Researcher: How does a nanobody hold a helical surface where charged side chains, which favor water, sit among greasy ones that favor burial? The target is the addiction module toxin RelE from Alphaproteobacteria.

Target sequence: MRVIWAPAALRDIDLIYTYVMAFNPDAAVHLAERLLVTGESLGELPERGRPISGDRRELLIVWPYIIRYRIDGDEVRIMRVRHGRRMPLP

Starting nanobody: QLQLVESGGGLVQAGGSLRLSCTASGSAYSMGWFRQGPGKEREFVAYIDYDEIYKYYADSVKGRFTISRDNAKNTLYLQMNSLKSEDTAVYYCAAKKKGVFGPLVWGKGTRVTVSS

Folding the sequences together gives this model.
């Protein structure tokens, strides 16, 4: 399946990266890479995440971050990247 | 390459206002403000993306501080209202070059002192 990243999801990753980069550069790079690679893997494994409602799913990859996406026809649409427990982001 | 210069810091009474500026030597993608208070670790203050739509604030400044940018002037702003003694810090501008993950570029900082 084709993987489509919503602008909001890419900005979520950019904010997370910017925050973590200020305190731990190696962790920031690793986290951003894992989020991107894991999101792209949904093209091969679109049902990897758990269903939440309708066509929406959530994939837990690294505590505490969640990839929220939907399967729409032959596309996987990544909508948001969120903090899973609402722990303070900066 | 990319250079950031902050200005606008100073001494202000509690309840007052101050506007910080950060001029970049070229285009930047996402930009943000951080601060470091006396004896404290550096903390996040605010973030703005390149199209000025996506903004994010630390809870401690939400509702009092406003981040903005003027991309024509390569300048980032922080409007600080209702200042408290807890806001006393050196304020740093941070930025990334367009379109890539990479290290943050940092300014030298501008000192803000809030007196009661």
């Amino acid at each position: 399946m084709r993987v489509i990243w919503a602008p909001a999801a890419l900005r979520d990753i950019d904010l997370i990266y910017t925050y973590v980069m200020a305190f731990n550069p190696d962790a920031a790079v690793h986290l951003a890479e894992r989020l991107l690679v894991t999101g792209e893997s949904l093209g091969e494994l679109p049902e990897r995440g758990r269903p939440i409602s309708g066509d929406r799913r959530e994939l837990l990859i690294v505590w505490p971050y969640i990839i929220r996406y939907r399967i729409d026809g032959d596309e996987v649409r990544i909508m948001r990247v969120r903090h899973g427990r609402r722990m303070p982001l900066p | 390459q990319l250079q950031l210069v902050e200005s606008g810091g100073g001494l202000v009474q509690a309840g007052g206002s101050l506007r910080l500026s950060c001029t970049a030597s070229g285009s930047a993608y996402s930009m943000g403000w951080f601060r470091q208070g006396p004896g404290k670790e550096r903390e996040f203050v605010a973030y703005i993306d390149y199209d000025e739509i996506y903004k994010y604030y630390a809870d401690s400044v939400k509702g009092r501080f406003t981040i903005s940018r003027d991309n024509a002037k390569n300048t980032l702003y922080l409007q600080m209202n209702s200042l408290k003694s807890e806001d006393t810090a050196v304020y740093y501008c941070a930025a990334k070059k367009k379109g890539v993950f990479g290290p943050l570029v940092w300014g030298k900082g501008t000192r803000v002192t809030v007196s009661s």

Modeller: We can compare substitutions, each made on the best design so far. Every structure and binding effect here is computed, with nothing measured. Numbering runs sequentially along each chain rather than by an antibody scheme.

Researcher: True or false: S30N would cost the binder some of its binding.

Modeller: True, predicted binding falls sharply. Binder S30 hydrogen-bonds to target D14, whereas the mutant has no reliable pose. Asparagine can donate hydrogen bonds too, but may be too large here.

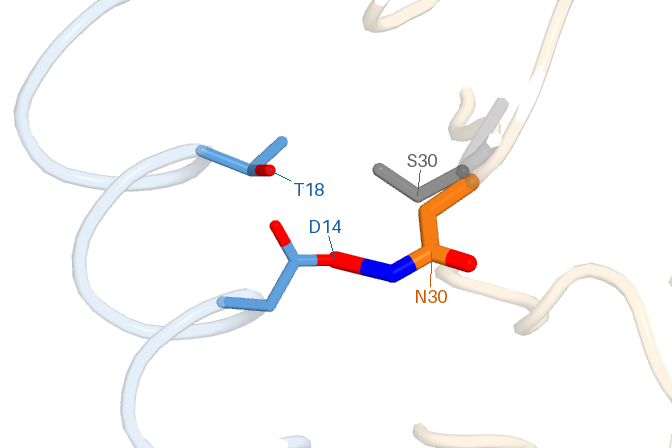
S30N beside target D14 and T18, with the old side chain gray, the new one orange and target residues blue. Throughout, dashed lines are the polar contacts of just the one model drawn; the text counts only contacts that most of the models share.

Researcher: Y50W: keep or toss, binding-wise?

Modeller: Keep; predicted binding improves. The tyrosine has no consistent contact, while tryptophan rests against target R11, plausibly because a broad aromatic face suits arginine's flat, charged end. Binder K96 also gains a hydrogen bond to target T18.

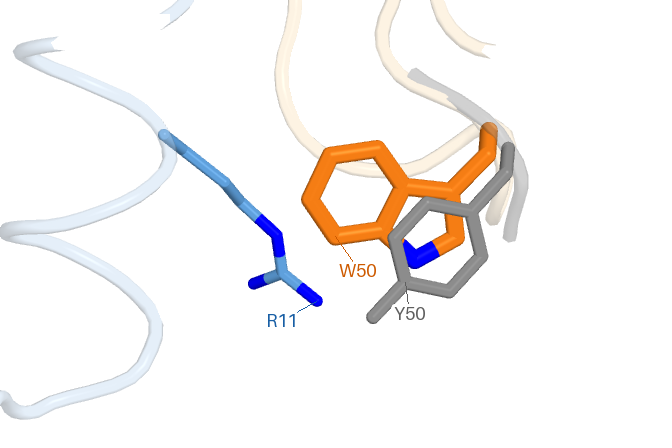
Y50W beside target R11.

Researcher: Give a verdict on K96T/L104W: tighter, looser, or the same?

Modeller: Much looser, the prediction says, with no trustworthy pose. Binder K96 ordinarily forms a salt bridge with target D14 and contacts Y17 and T18, while binder L104 covers target M21 and A22. Either substitution could be responsible.

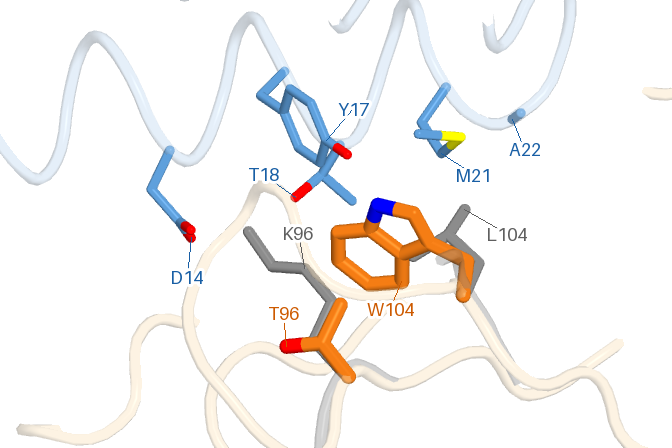
K96T/L104W laid onto the earlier pose, near target D14, Y17, T18, M21 and A22.

Researcher: Can you tell me whether V100I damages the interface?

Modeller: No, it is predicted to benefit binding and carries forward. Valine reaches only target D14, while isoleucine also meets L10 and I13, probably burying more hydrophobic surface. Binder Y29 gains contact with target D14 too.

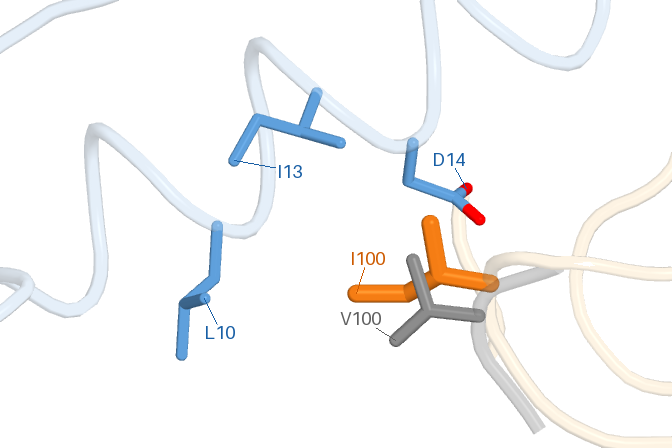
V100I beside target L10, I13 and D14.

Researcher: Would K55T strengthen the binder's grip?

Modeller: No, modelled binding stays roughly where it was, so K55 remains. Neither side chain steadily touches the target. Binder W50 loses its contact with target R11, at no evident cost.

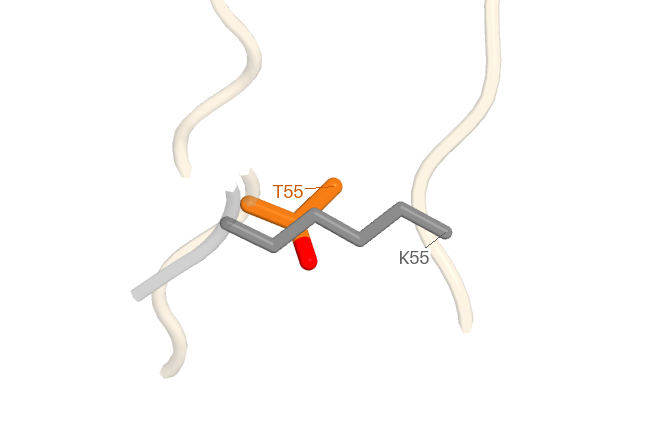
K55T, with no target residue near enough to draw.

Researcher: True or false: I53G/G99F would cost some binding.

Modeller: False; predicted binding rises, and both carry forward. Binder G99 only grazes target D14, whereas phenylalanine covers L10, R11 and D14. Binder position 53 goes from no steady contact to brushing R11. The binder's I100 backbone gains a hydrogen bond to D14, although Y29, W50 and F101 each lose a contact. The ring is a tempting explanation, but neither substitution appears alone.

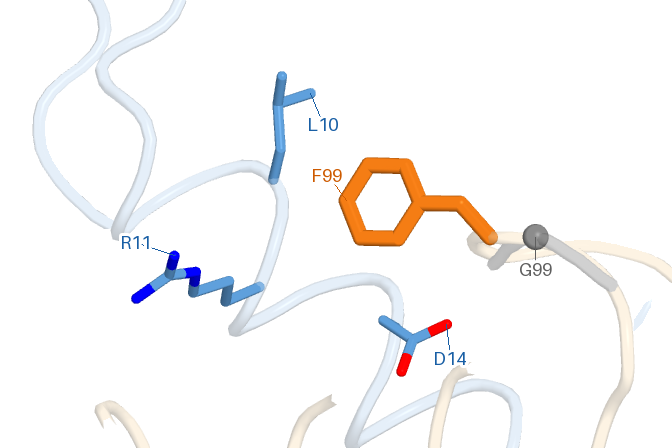
G99F beside target L10, R11 and D14.

Researcher: Keep or toss S30V/F101L?

Modeller: Toss; computed binding worsens greatly. Valine lacks the hydroxyl that bonds to target D14. Binder F101 lies against target Y17, A32, E33 and L36, whereas leucine here makes only a backbone hydrogen bond to Y17. Both losses could matter.

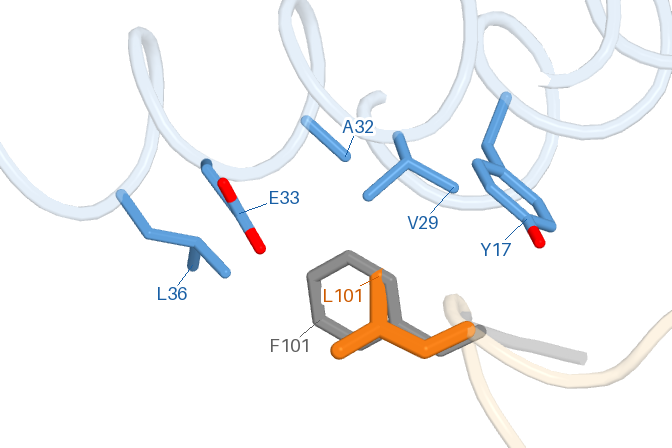
F101L among target Y17, V29, A32, E33 and L36.

Researcher: Your verdict on Y47T/D49E: tighter, looser, or the same?

Modeller: Far looser, by prediction. Binder Y47 hydrogen-bonds to target D14 and presses against L15 and T18; threonine merely skims L15. Glutamate at binder position 49 loses the salt bridge to target R11 and brings negative charge near D14, suggesting repulsion. The binder's S30 hydrogen bond and D51 salt bridge also disappear.

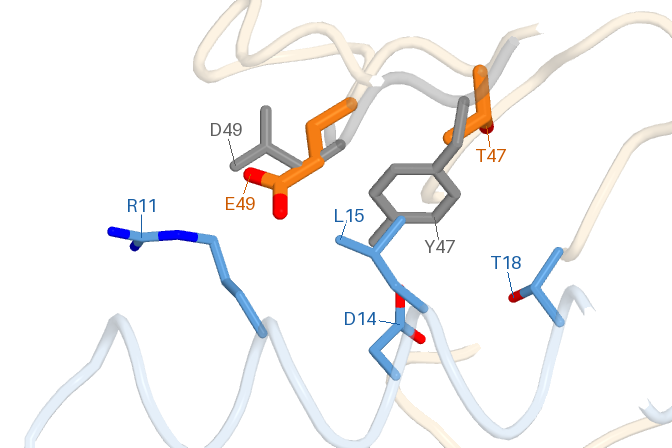
Y47T/D49E beside target R11, D14, L15 and T18.

Researcher: Does K96F/L104F damage the interface?

Modeller: Yes, binding is expected to suffer badly, and no dependable pose emerges. Phenylalanine cannot replace lysine's salt bridge to target D14, and the second ring may fit poorly against target M21 and A22, though their effects cannot be separated.

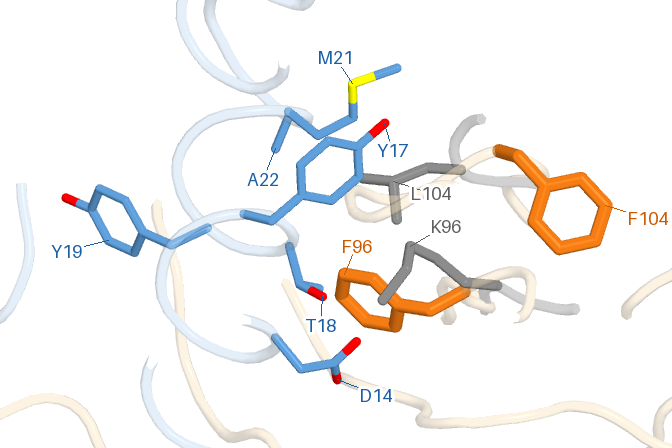
K96F/L104F laid onto the earlier pose, near target D14, Y17, M21 and A22.

Researcher: Would F101L/G102W strengthen the grip?

Modeller: No, it weakens the predicted grip. Leucine touches target V29 and E33, giving up phenylalanine's packing with Y17, A32 and L36. Binder position 102 keeps its backbone hydrogen bond to Y17, so tryptophan adds bulk without an evident new contact.

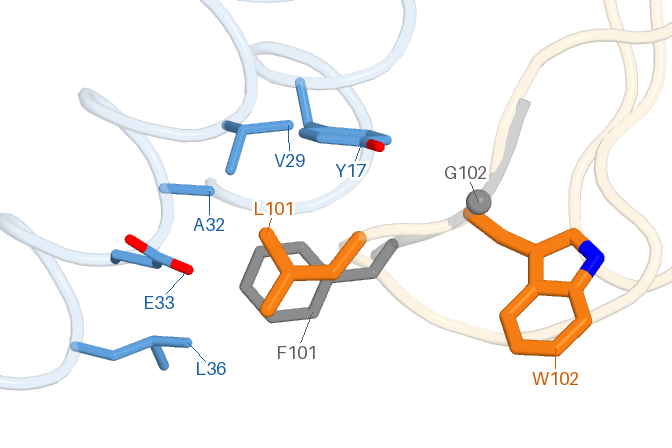
F101L/G102W among target Y17, V29, A32, E33 and L36.

Researcher: True or false: Y56N/P103D would cost some binding.

Modeller: False; predicted binding is retained, though the pair is not adopted. Asparagine keeps tyrosine's contact with target L15 but loses L89, suggesting that this loop contact is dispensable. Binder position 103 hardly reaches target M21 either way.

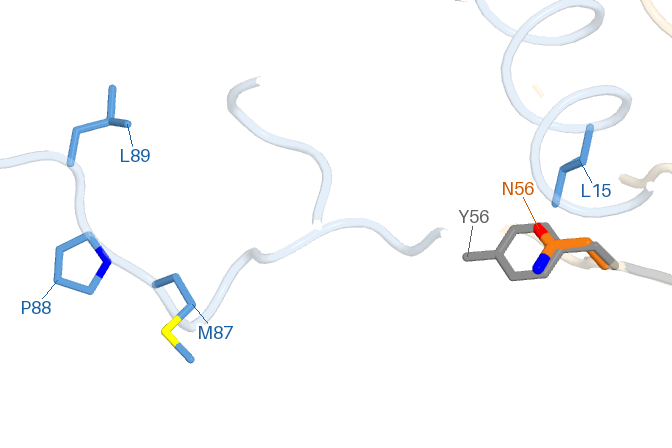
Y56N near target L15, M87, P88 and L89.

Researcher: F101L/L104E: keep or toss?

Modeller: Toss; modelled binding drops steeply. This time L101 keeps all of phenylalanine's target partners. Glutamate at binder position 104 loses target A22 and places a charge against nonpolar M21, a plausible penalty, although binder F34, Y54 and F99 also lose contacts.

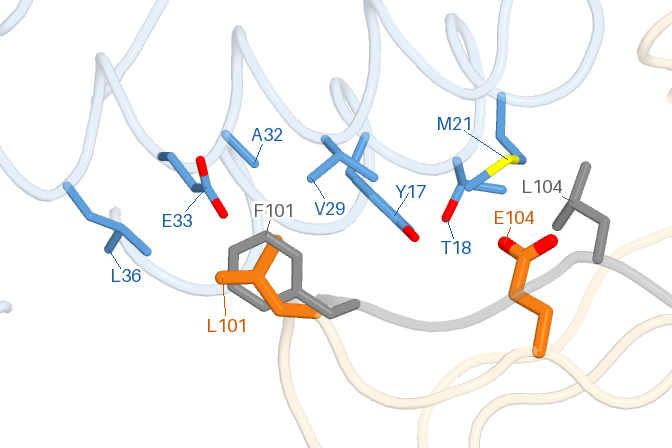
F101L/L104E near target Y17, M21, A32, E33 and L36.

Researcher: Tighter, looser, or the same for K96M?

Modeller: Much looser in the prediction, with no reliable pose. Methionine resembles lysine's long chain but is uncharged. That points to the salt bridge with target D14 as more important than packing against Y17 alone.

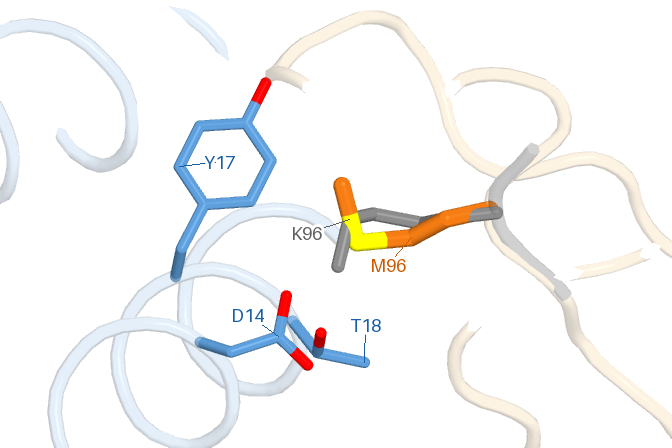
K96M laid onto the earlier pose, near target D14, Y17 and T18.

Researcher: Can you tell me whether L104T harms the interface?

Modeller: Yes, predicted binding suffers severely, and the mutant cannot be placed with confidence. Threonine is shorter and more polar than leucine, so it probably fails to cover target M21 and A22.

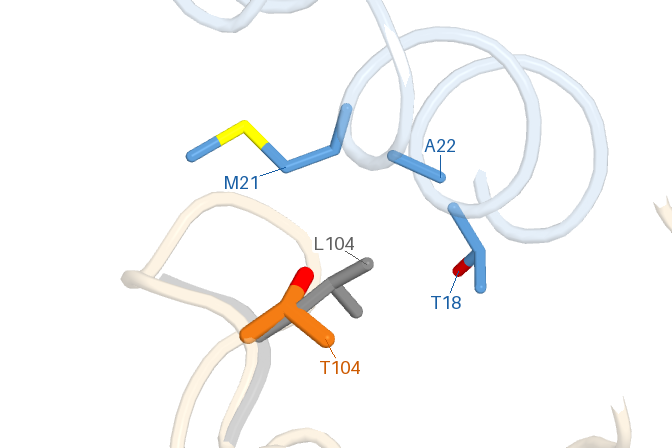
L104T laid onto the earlier pose, near target T18, M21 and A22.

Researcher: Would D51H/F99Y strengthen the binder's hold?

Modeller: No, the computed hold weakens greatly. Histidine loses aspartate's salt bridge to target R11. Tyrosine still covers target L10 and D14, and hydrogen-bonds to R11's backbone. Binder E52 picks up a bridge to R11, but binder D49 loses its own and Y54 lets go of target D12. The rearranged polar network seems a poor exchange.

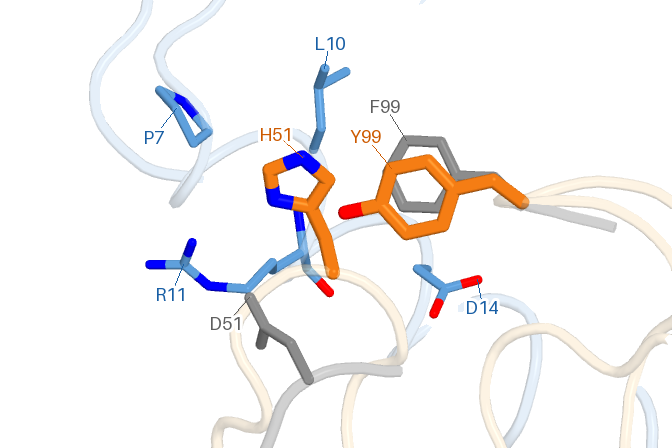
D51H/F99Y beside target P7, L10, R11 and D14.

Researcher: True or false: P103L would cost some binding.

Modeller: False; binding is predicted to hold, and proline stays. Both residues only brush target M21, consistent with a tolerant position at the interface's edge.

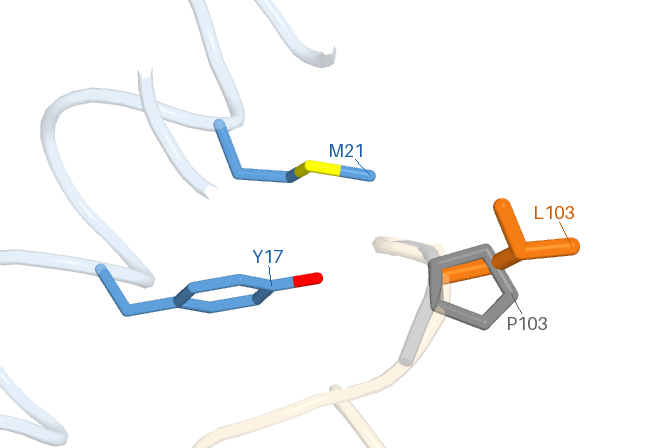
P103L near target Y17 and M21.

Researcher: Keep or toss I100Y?

Modeller: Toss; expected binding worsens. Isoleucine fits against target I13 and D14, with a backbone hydrogen bond to D14. Tyrosine scarcely touches D14, and binder F99 and F101 each lose a contact, suggesting that the ring is too bulky.

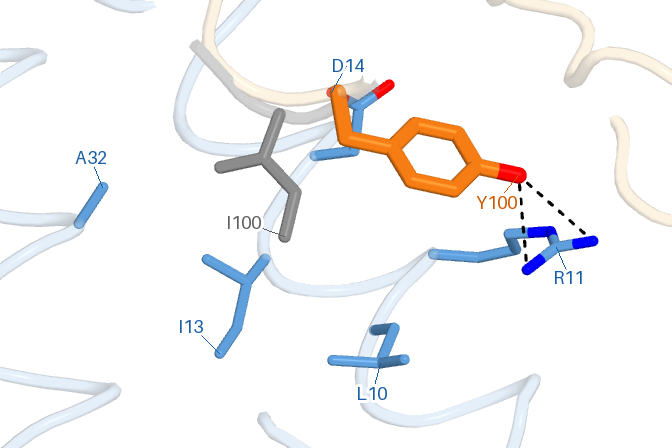
I100Y near target L10, R11, I13, D14 and A32.

Researcher: Give a verdict on F99L: tighter, looser, or the same?

Modeller: About the same, by prediction, so phenylalanine stays. Leucine keeps target D14 but loses L10 and R11. Binder I100 gains contacts with target Y17 and L36, which may compensate.

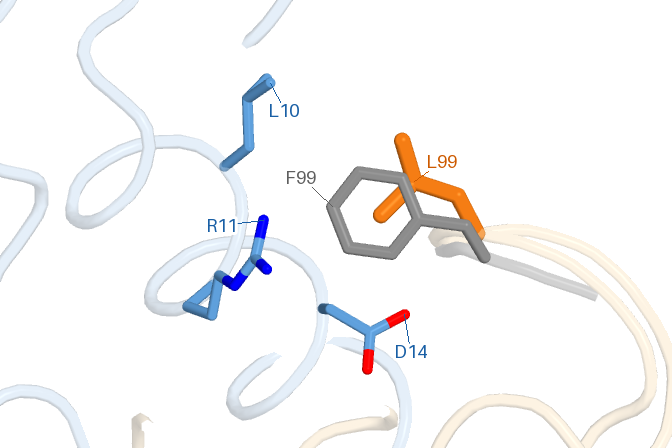
F99L beside target L10, R11 and D14.

Researcher: Which design comes out best overall?

Modeller: The one carrying Y50W/I53G/G99F/V100I. It has a confidently modelled interface and is predicted to bind far better than the start.

Its sequence: QLQLVESGGGLVQAGGSLRLSCTASGSAYSMGWFRQGPGKEREFVAYIDWDEGYKYYADSVKGRFTISRDNAKNTLYLQMNSLKSEDTAVYYCAAKKKFIFGPLVWGKGTRVTVSS

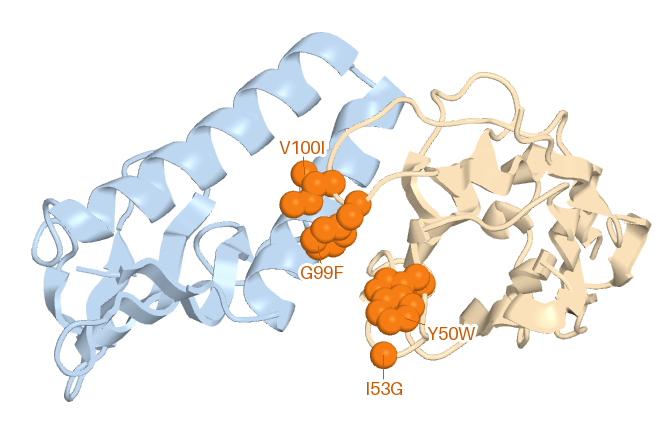
The whole final complex, target pale blue and binder pale orange, with side chains that differ from the start as orange spheres.

Researcher: What does this target want from a binder?

Modeller: The predictions favor surrounding target D14 with polar partners: a small hydroxyl at binder position 30, a positive charge at 96 and tyrosine at 47. Target R11 pairs with aspartates at binder positions 49 and 51. Single substitutions support S30 and K96, while the evidence for the others comes from paired changes.

They also favor fitted hydrophobic side chains: leucine at binder position 104 over target M21 and A22, isoleucine at 100 against target I13, and phenylalanine or leucine at 99. Phenylalanine probably suits 101, though it never changes alone. Tryptophan at 50 helps when introduced, but its contact is absent from the final model.

Binder positions 55, 56 and 103 tolerate the changes tried. The predictions argue against neutralizing 96, enlarging 30, putting tyrosine at 100, making 104 polar, or bringing negative charge close to target D14.